# Replacements in a nanobody against a bacterial acylphosphatase

The target, a bacterial acylphosphatase: MKRFRCYFSGRVQGVGFRFYVERAALGFPGLTGFVRNLADGRVEVVAEAEGPVLDAFLEALRGGDLGRNVRRLEVLEEKATGAFADFRITF

The starting nanobody, numbered sequentially along its chain: QVQLQESGGGLVQAGGSLRLSCAASGRTDSLYAMGWFRQAPGKEREFVAAVDLRPPTFYYADSVKGRFTISRDNAKNTVFLQMNSLKPEDTAVYYCAGWEGRRASSIFTNPDYWGKGTQVTVSS

Backbone model:
Amino acid sequence: MKRFRCYFSGRVQGVGFRFYVERAALGFPGLTGFVRNLADGRVEVVAEAEGPVLDAFLEALRGGDLGRNVRRLEVLEEKATGAFADFRITF
Amino acid sequence: QVQLQESGGGLVQAGGSLRLSCAASGRTDSLYAMGWFRQAPGKEREFVAAVDLRPPTFYYADSVKGRFTISRDNAKNTVFLQMNSLKPEDTAVYYCAGWEGRRASSIFTNPDYWGKGTQVTVSS
């Protein structure tokens, strides 16, 4: 069980990117966390799952329809805390 | 098949900065990701940071977030580790690592290539 804290830069706000992330997360049972817009124009995704699930989730985001909108991705490994019951868009 | 050469290690006081470099040579077209591990005396080698491609994706261990920055010069197959706000706990041998093909970030394990390592010593 791990946590990734991810920062997406590029054309990622105002284009449906948060819904794209949420839809991708539905494909990974047991993946929990959130996605939100940041004031600096980035999108933050925090996800907890087993390592291989997190890897597949990031690959789905990078390879899907809005993946090409991403100019830069930063991923911080953190210890999972079990803090989330599901995966949600937050505001 | 791929050779990795580190440079930039040394002795620095706590709070200081160092910049490590790792140049890849040989069959570098096979490298997808490059990164850094470190090993302190009596401890296991641990992941520090890595960068891959498409889009450029930067990975950091929790212990160095906010202090270390990895960057990559794609034209020269070189990665850099800018280490700021150094602490005595950062004292270790730092190893450059390389991976062929696309790799998952959760377990940057079993690099295909290792450098020889460069010593970083942070004095209090």

All structures and outcomes here are computed predictions, not laboratory measurements.

## 1. P55Y, T57P and F58I

These CDR2 replacements gave a far poorer predicted binder than the starting reference, with no reliable placement on the target. Originally, P55 touched target R62 and V70, T57 touched target L73, and F58 leaned against target R72 while hydrogen-bonding through its backbone to target L73 and V75. Proline lacks an amide hydrogen and may have disturbed this strand pairing.

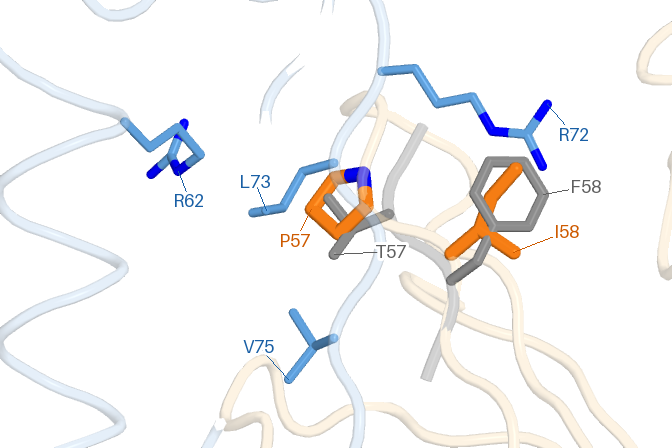
F58I and T57P near target R62, R72, L73 and V75, with old side chains gray, new ones orange and target residues blue. In every panel, a dashed line is a polar contact in that particular model; the text counts only contacts that most of the models share.

## 2. T57N and F58Y

With T57N and F58Y, the nanobody was predicted to bind far more weakly. Both replacements added polarity to the segment running beside target L73 and V75, but the model could not settle on a complex, so the cause remained unclear.

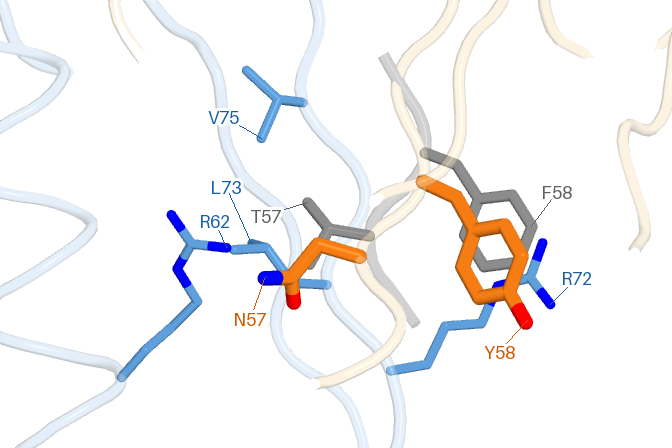
F58Y and T57N beside target R72, L73 and V75.

## 3. P56F, F58Y, Y59I and S105W

This design was a poorer predicted binder. The new CDR2 residues preserved the pairing with target L73 and V75. In CDR3, however, bulky W105 lost serine's backbone hydrogen bond to target D55, as did neighboring S106. Binder Y32 and L53 also lost their bonds to target R62.

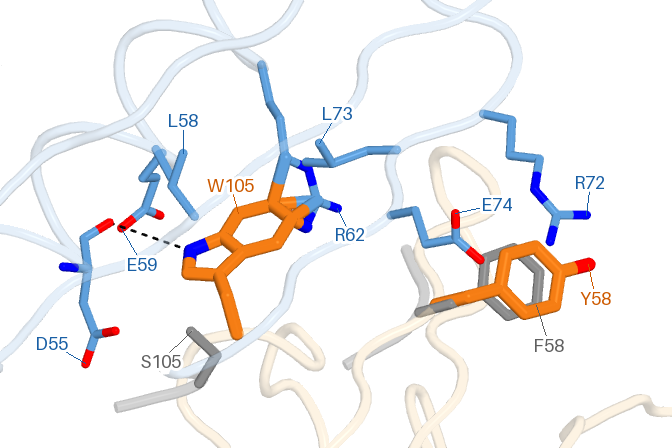
F58Y and S105W with target D55, R62, R72 and L73.

## 4. R102K and S105A

Predicted binding was essentially unchanged by this CDR3 pair, and the reference stayed. K102 lost arginine's salt bridge to target E59, and A105 only grazed target D55. Possibly in compensation, a like-charge encounter with target R62 disappeared and binder F108 reached target F4 and E77.

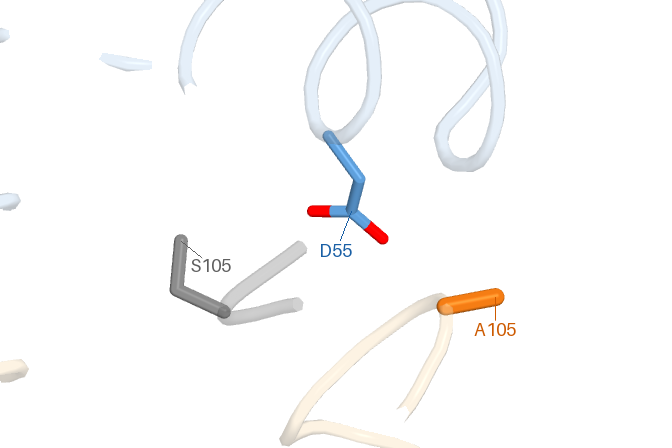
S105A near target D55, with the old binder laid onto the new pose.

## 5. A104P and P111A

Together, A104P and P111A made a far better predicted binder, which became the reference. A104 had touched only target D55, whereas P104 also met target F4 and L58. Position 111 made no lasting contact either way, and binder K65 gained a salt bridge to target E74. Proline's ring plausibly covered a hydrophobic patch while stiffening CDR3, although P111A may also have shaped the loop.

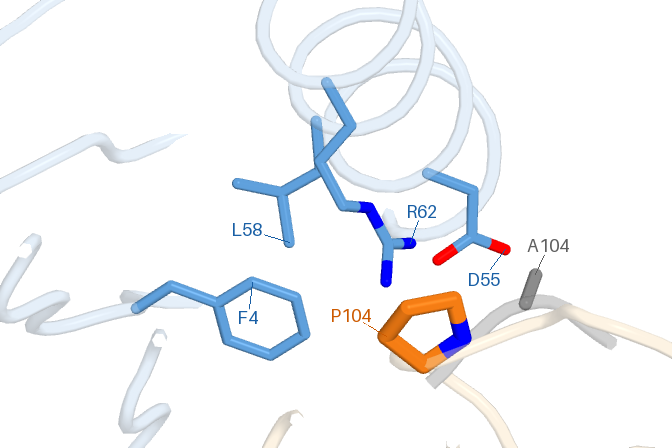
A104P with target F4, D55, L58 and R62.

## 6. P56D, T57I and R103D

The resulting nanobody was predicted to bind far more weakly and had no dependable pose. P56 and T57 had lain along target L73, while R103 had brushed target D55. An aspartate at 103 may have repelled that acidic residue, though the replacements were not tested separately.

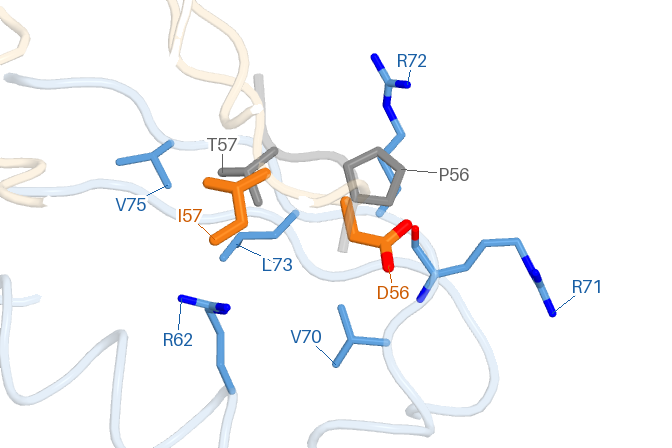
P56D and T57I near target R71, R72 and L73.

## 7. T57S, P104F and S105N

Here the outcome was a far poorer predicted binder. S57 still touched target L73, F104 extended proline's contacts to target E59 and R62, and N105 made backbone hydrogen bonds to target K2 and D55. Serine's side-chain bond to target D55 was lost, but the contacts hardly explained so large a drop.

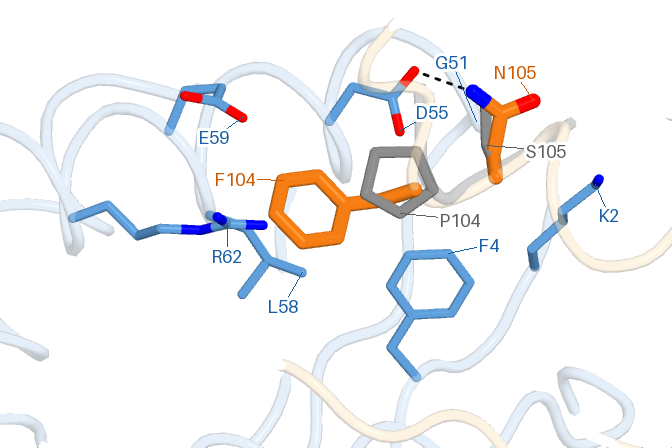
S105N and P104F with target K2, F4, D55 and L58.

## 8. T57L, F58T, Y59R and S105L

This combination was predicted to bind much more weakly, and no trustworthy complex emerged. It removed the aromatic rings lying against target R72 and V75, along with the hydroxyl bonded to target D55. Any of these losses could have mattered.

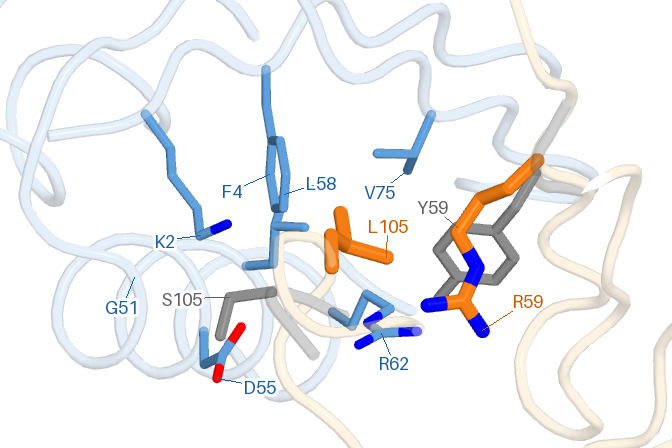
S105L and Y59R near target D55 and V75, with the variant laid onto the reference's pose.

## 9. F58R and R103S

F58R with R103S yielded a poorer predicted binder. R58 kept the backbone pairing but put a positive charge beside target R72, where phenylalanine had offered a neutral ring. That repulsion may have outweighed the new hydrogen bond from S103 to target D55.

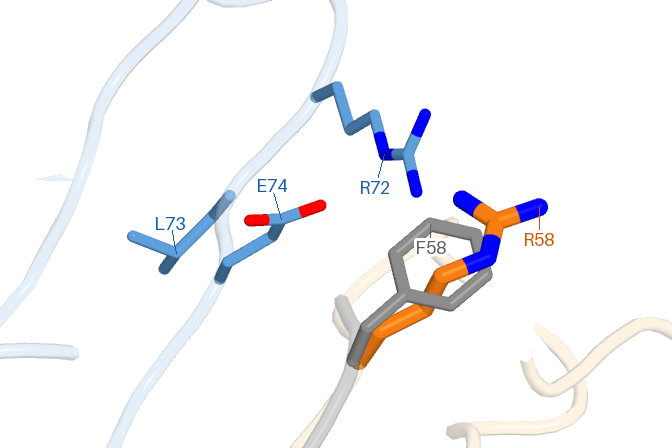
F58R beside target R72, L73 and E74.

## 10. D52I, P56A, F58I and Y59W

After these CDR2 replacements, the design was predicted to bind far more weakly and could not be placed with confidence. D52 had only skimmed target R62, whereas the other positions lined the target's strand. As in designs 1 and 8, a beta-branched residue had displaced F58, perhaps a poor substitute for a flat ring against target R72.

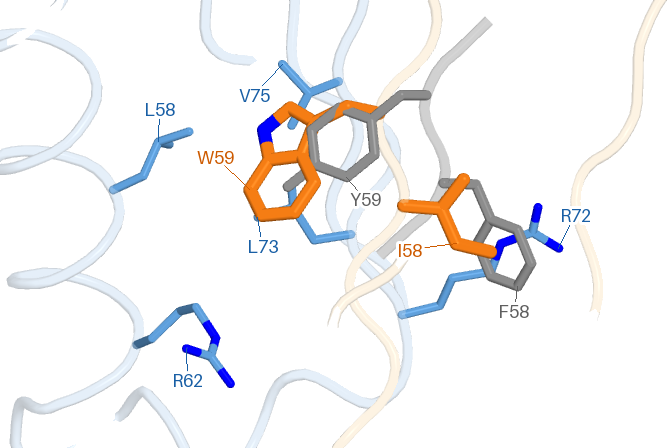
F58I and Y59W near target R72, L73 and V75.

## 11. D52A and T57I

The pair produced a poorer predicted binder. A52 gave up aspartate's marginal contact with target R62, I57 touched target L73 just as threonine had, and binder P55 slipped off target V70. Removing a negative charge near target R62 may have been the cost.

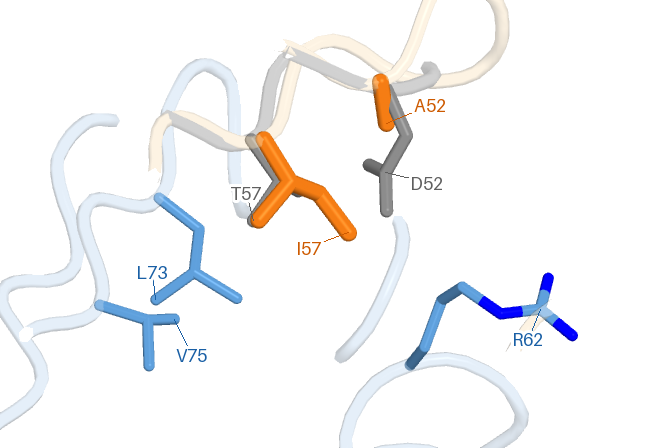
T57I and D52A with target R62, L73 and V75.

## 12. P55E, T57I and R103K

Carrying these replacements, the nanobody was predicted to bind more tightly and became the reference. E55 exchanged proline's contacts with target R62 and V70 for a salt bridge to that arginine. I57 now reached target R62 as well as L73, while K103, like the arginine before it, only brushed target D55. Since T57I had also appeared in poorer designs, the salt bridge was the likelier contributor.

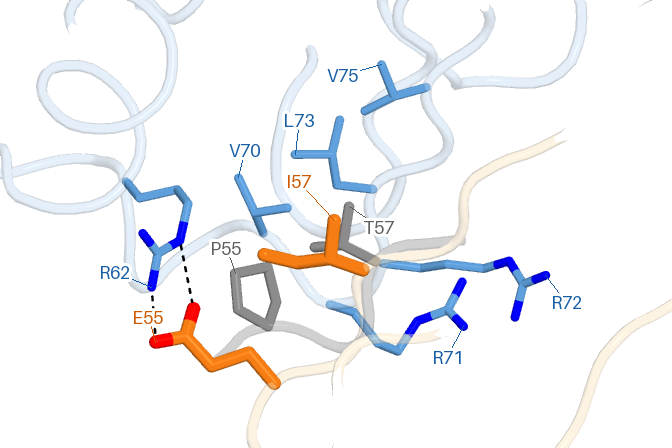
P55E and T57I with target R62, V70 and L73.

## 13. S30I, I57T and S105T

This design was about as good a predicted binder as the reference, which was retained. Position 30 in CDR1 stayed clear of the target. T57 lost contact with target R62, while T105 preserved serine's hydrogen bonds to target D55 and also touched target F4. Threonine therefore appeared tolerable at both interface positions.

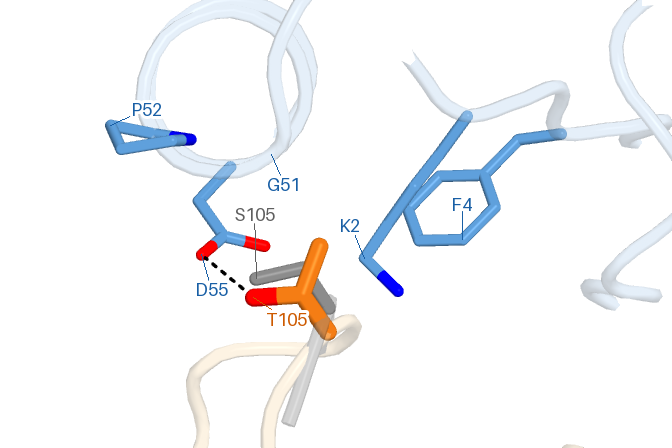
S105T with target K2, F4, G51 and D55.

## 14. F58I, Y59I and F108L

Exchanging these aromatics for aliphatic residues gave a much poorer predicted binder without a credible pose. F58 and Y59 had covered target R72 and V75, and F108 in CDR3 had nestled against target F4, V75, L76 and E77. Hydrophobicity alone apparently could not substitute for the rings' shape.

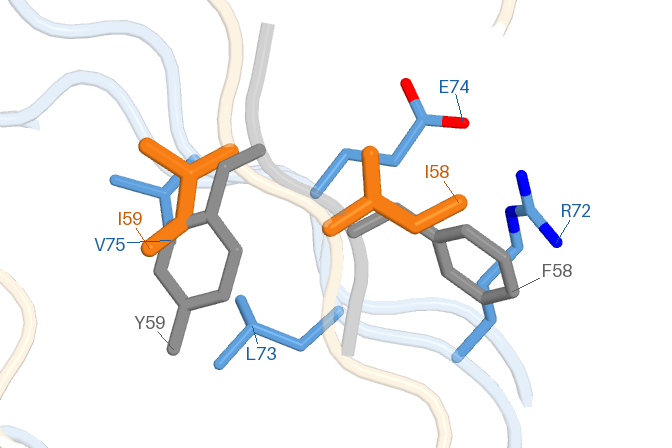
F58I and Y59I beside target R72, L73, E74 and V75.

## 15. I57L, Y59W and S105A

The model predicted that this design would bind far more weakly. L57 touched target L73 but no longer R62, W59 remained against target V75, and A105 lost the side-chain bond to target D55. Because design 4 had tolerated S105A in another background, the CDR2 replacements were also suspects, though their contacts changed little.

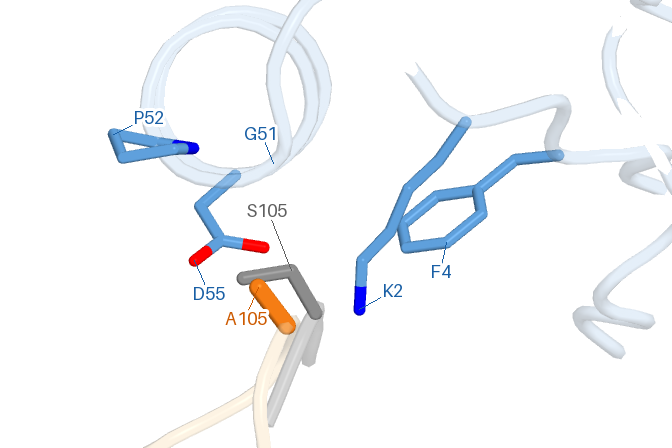
S105A with target K2, F4, G51 and D55.

## 16. T28V, D52A, P56D and T109S

These replacements made a better predicted binder and were kept. D56 retained the backbone bond to target L73 and the contact with target R72, but left target R71. V28, A52 and S109 made no lasting contacts, while binder K103 settled against target D55. Aspartate may have suited the nearby target arginines, although no new salt bridge appeared. D52A and P56D had each featured in a poorer design, so their effects probably depended on the accompanying residues.

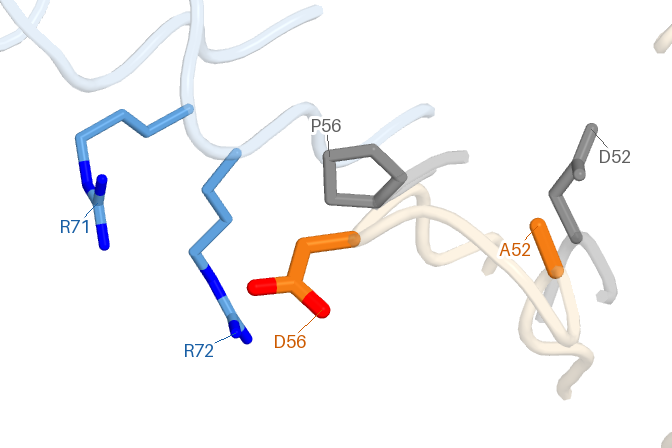
P56D and D52A near target R71 and R72.

## What this target wants from a binder

Design 16 was the best overall, a far better predicted binder than the start. It carried T28V, D52A, P55E, P56D, T57I, R103K, A104P, T109S and P111A.

Its sequence: QVQLQESGGGLVQAGGSLRLSCAASGRVDSLYAMGWFRQAPGKEREFVAAVALREDIFYYADSVKGRFTISRDNAKNTVFLQMNSLKPEDTAVYYCAGWEGRKPSSIFSNADYWGKGTQVTVSS

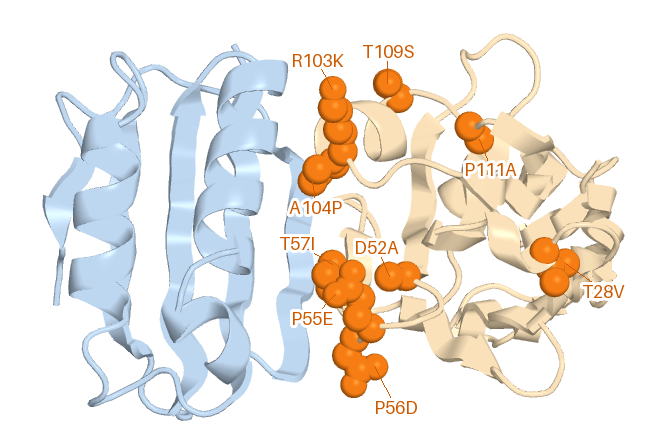
The final complex, with the target pale blue, the binder pale orange and side chains differing from the start as orange spheres.

The predictions favored backbone pairing of binder positions 56, 58 and 60 with target L73 and V75, supported by F58 against target R72 and Y59 against target V75. They also favored glutamate at 55 facing target R62, isoleucine or threonine at 57, and framework K65 opposite target E74.

In CDR3, the favored arrangement placed proline at 104 against target F4 and D55, a small hydroxyl-bearing residue at 105 bonded to target D55, and F108 beside target F4 and V75. R102 formed a salt bridge with target E59 but seemed replaceable.

Every design that replaced F58 or Y59, or put a residue larger than threonine at 105, was a poorer predicted binder. Like charges beside target R72 or D55 also looked worth avoiding. Because replacements always came in groups, these preferences remain inferences.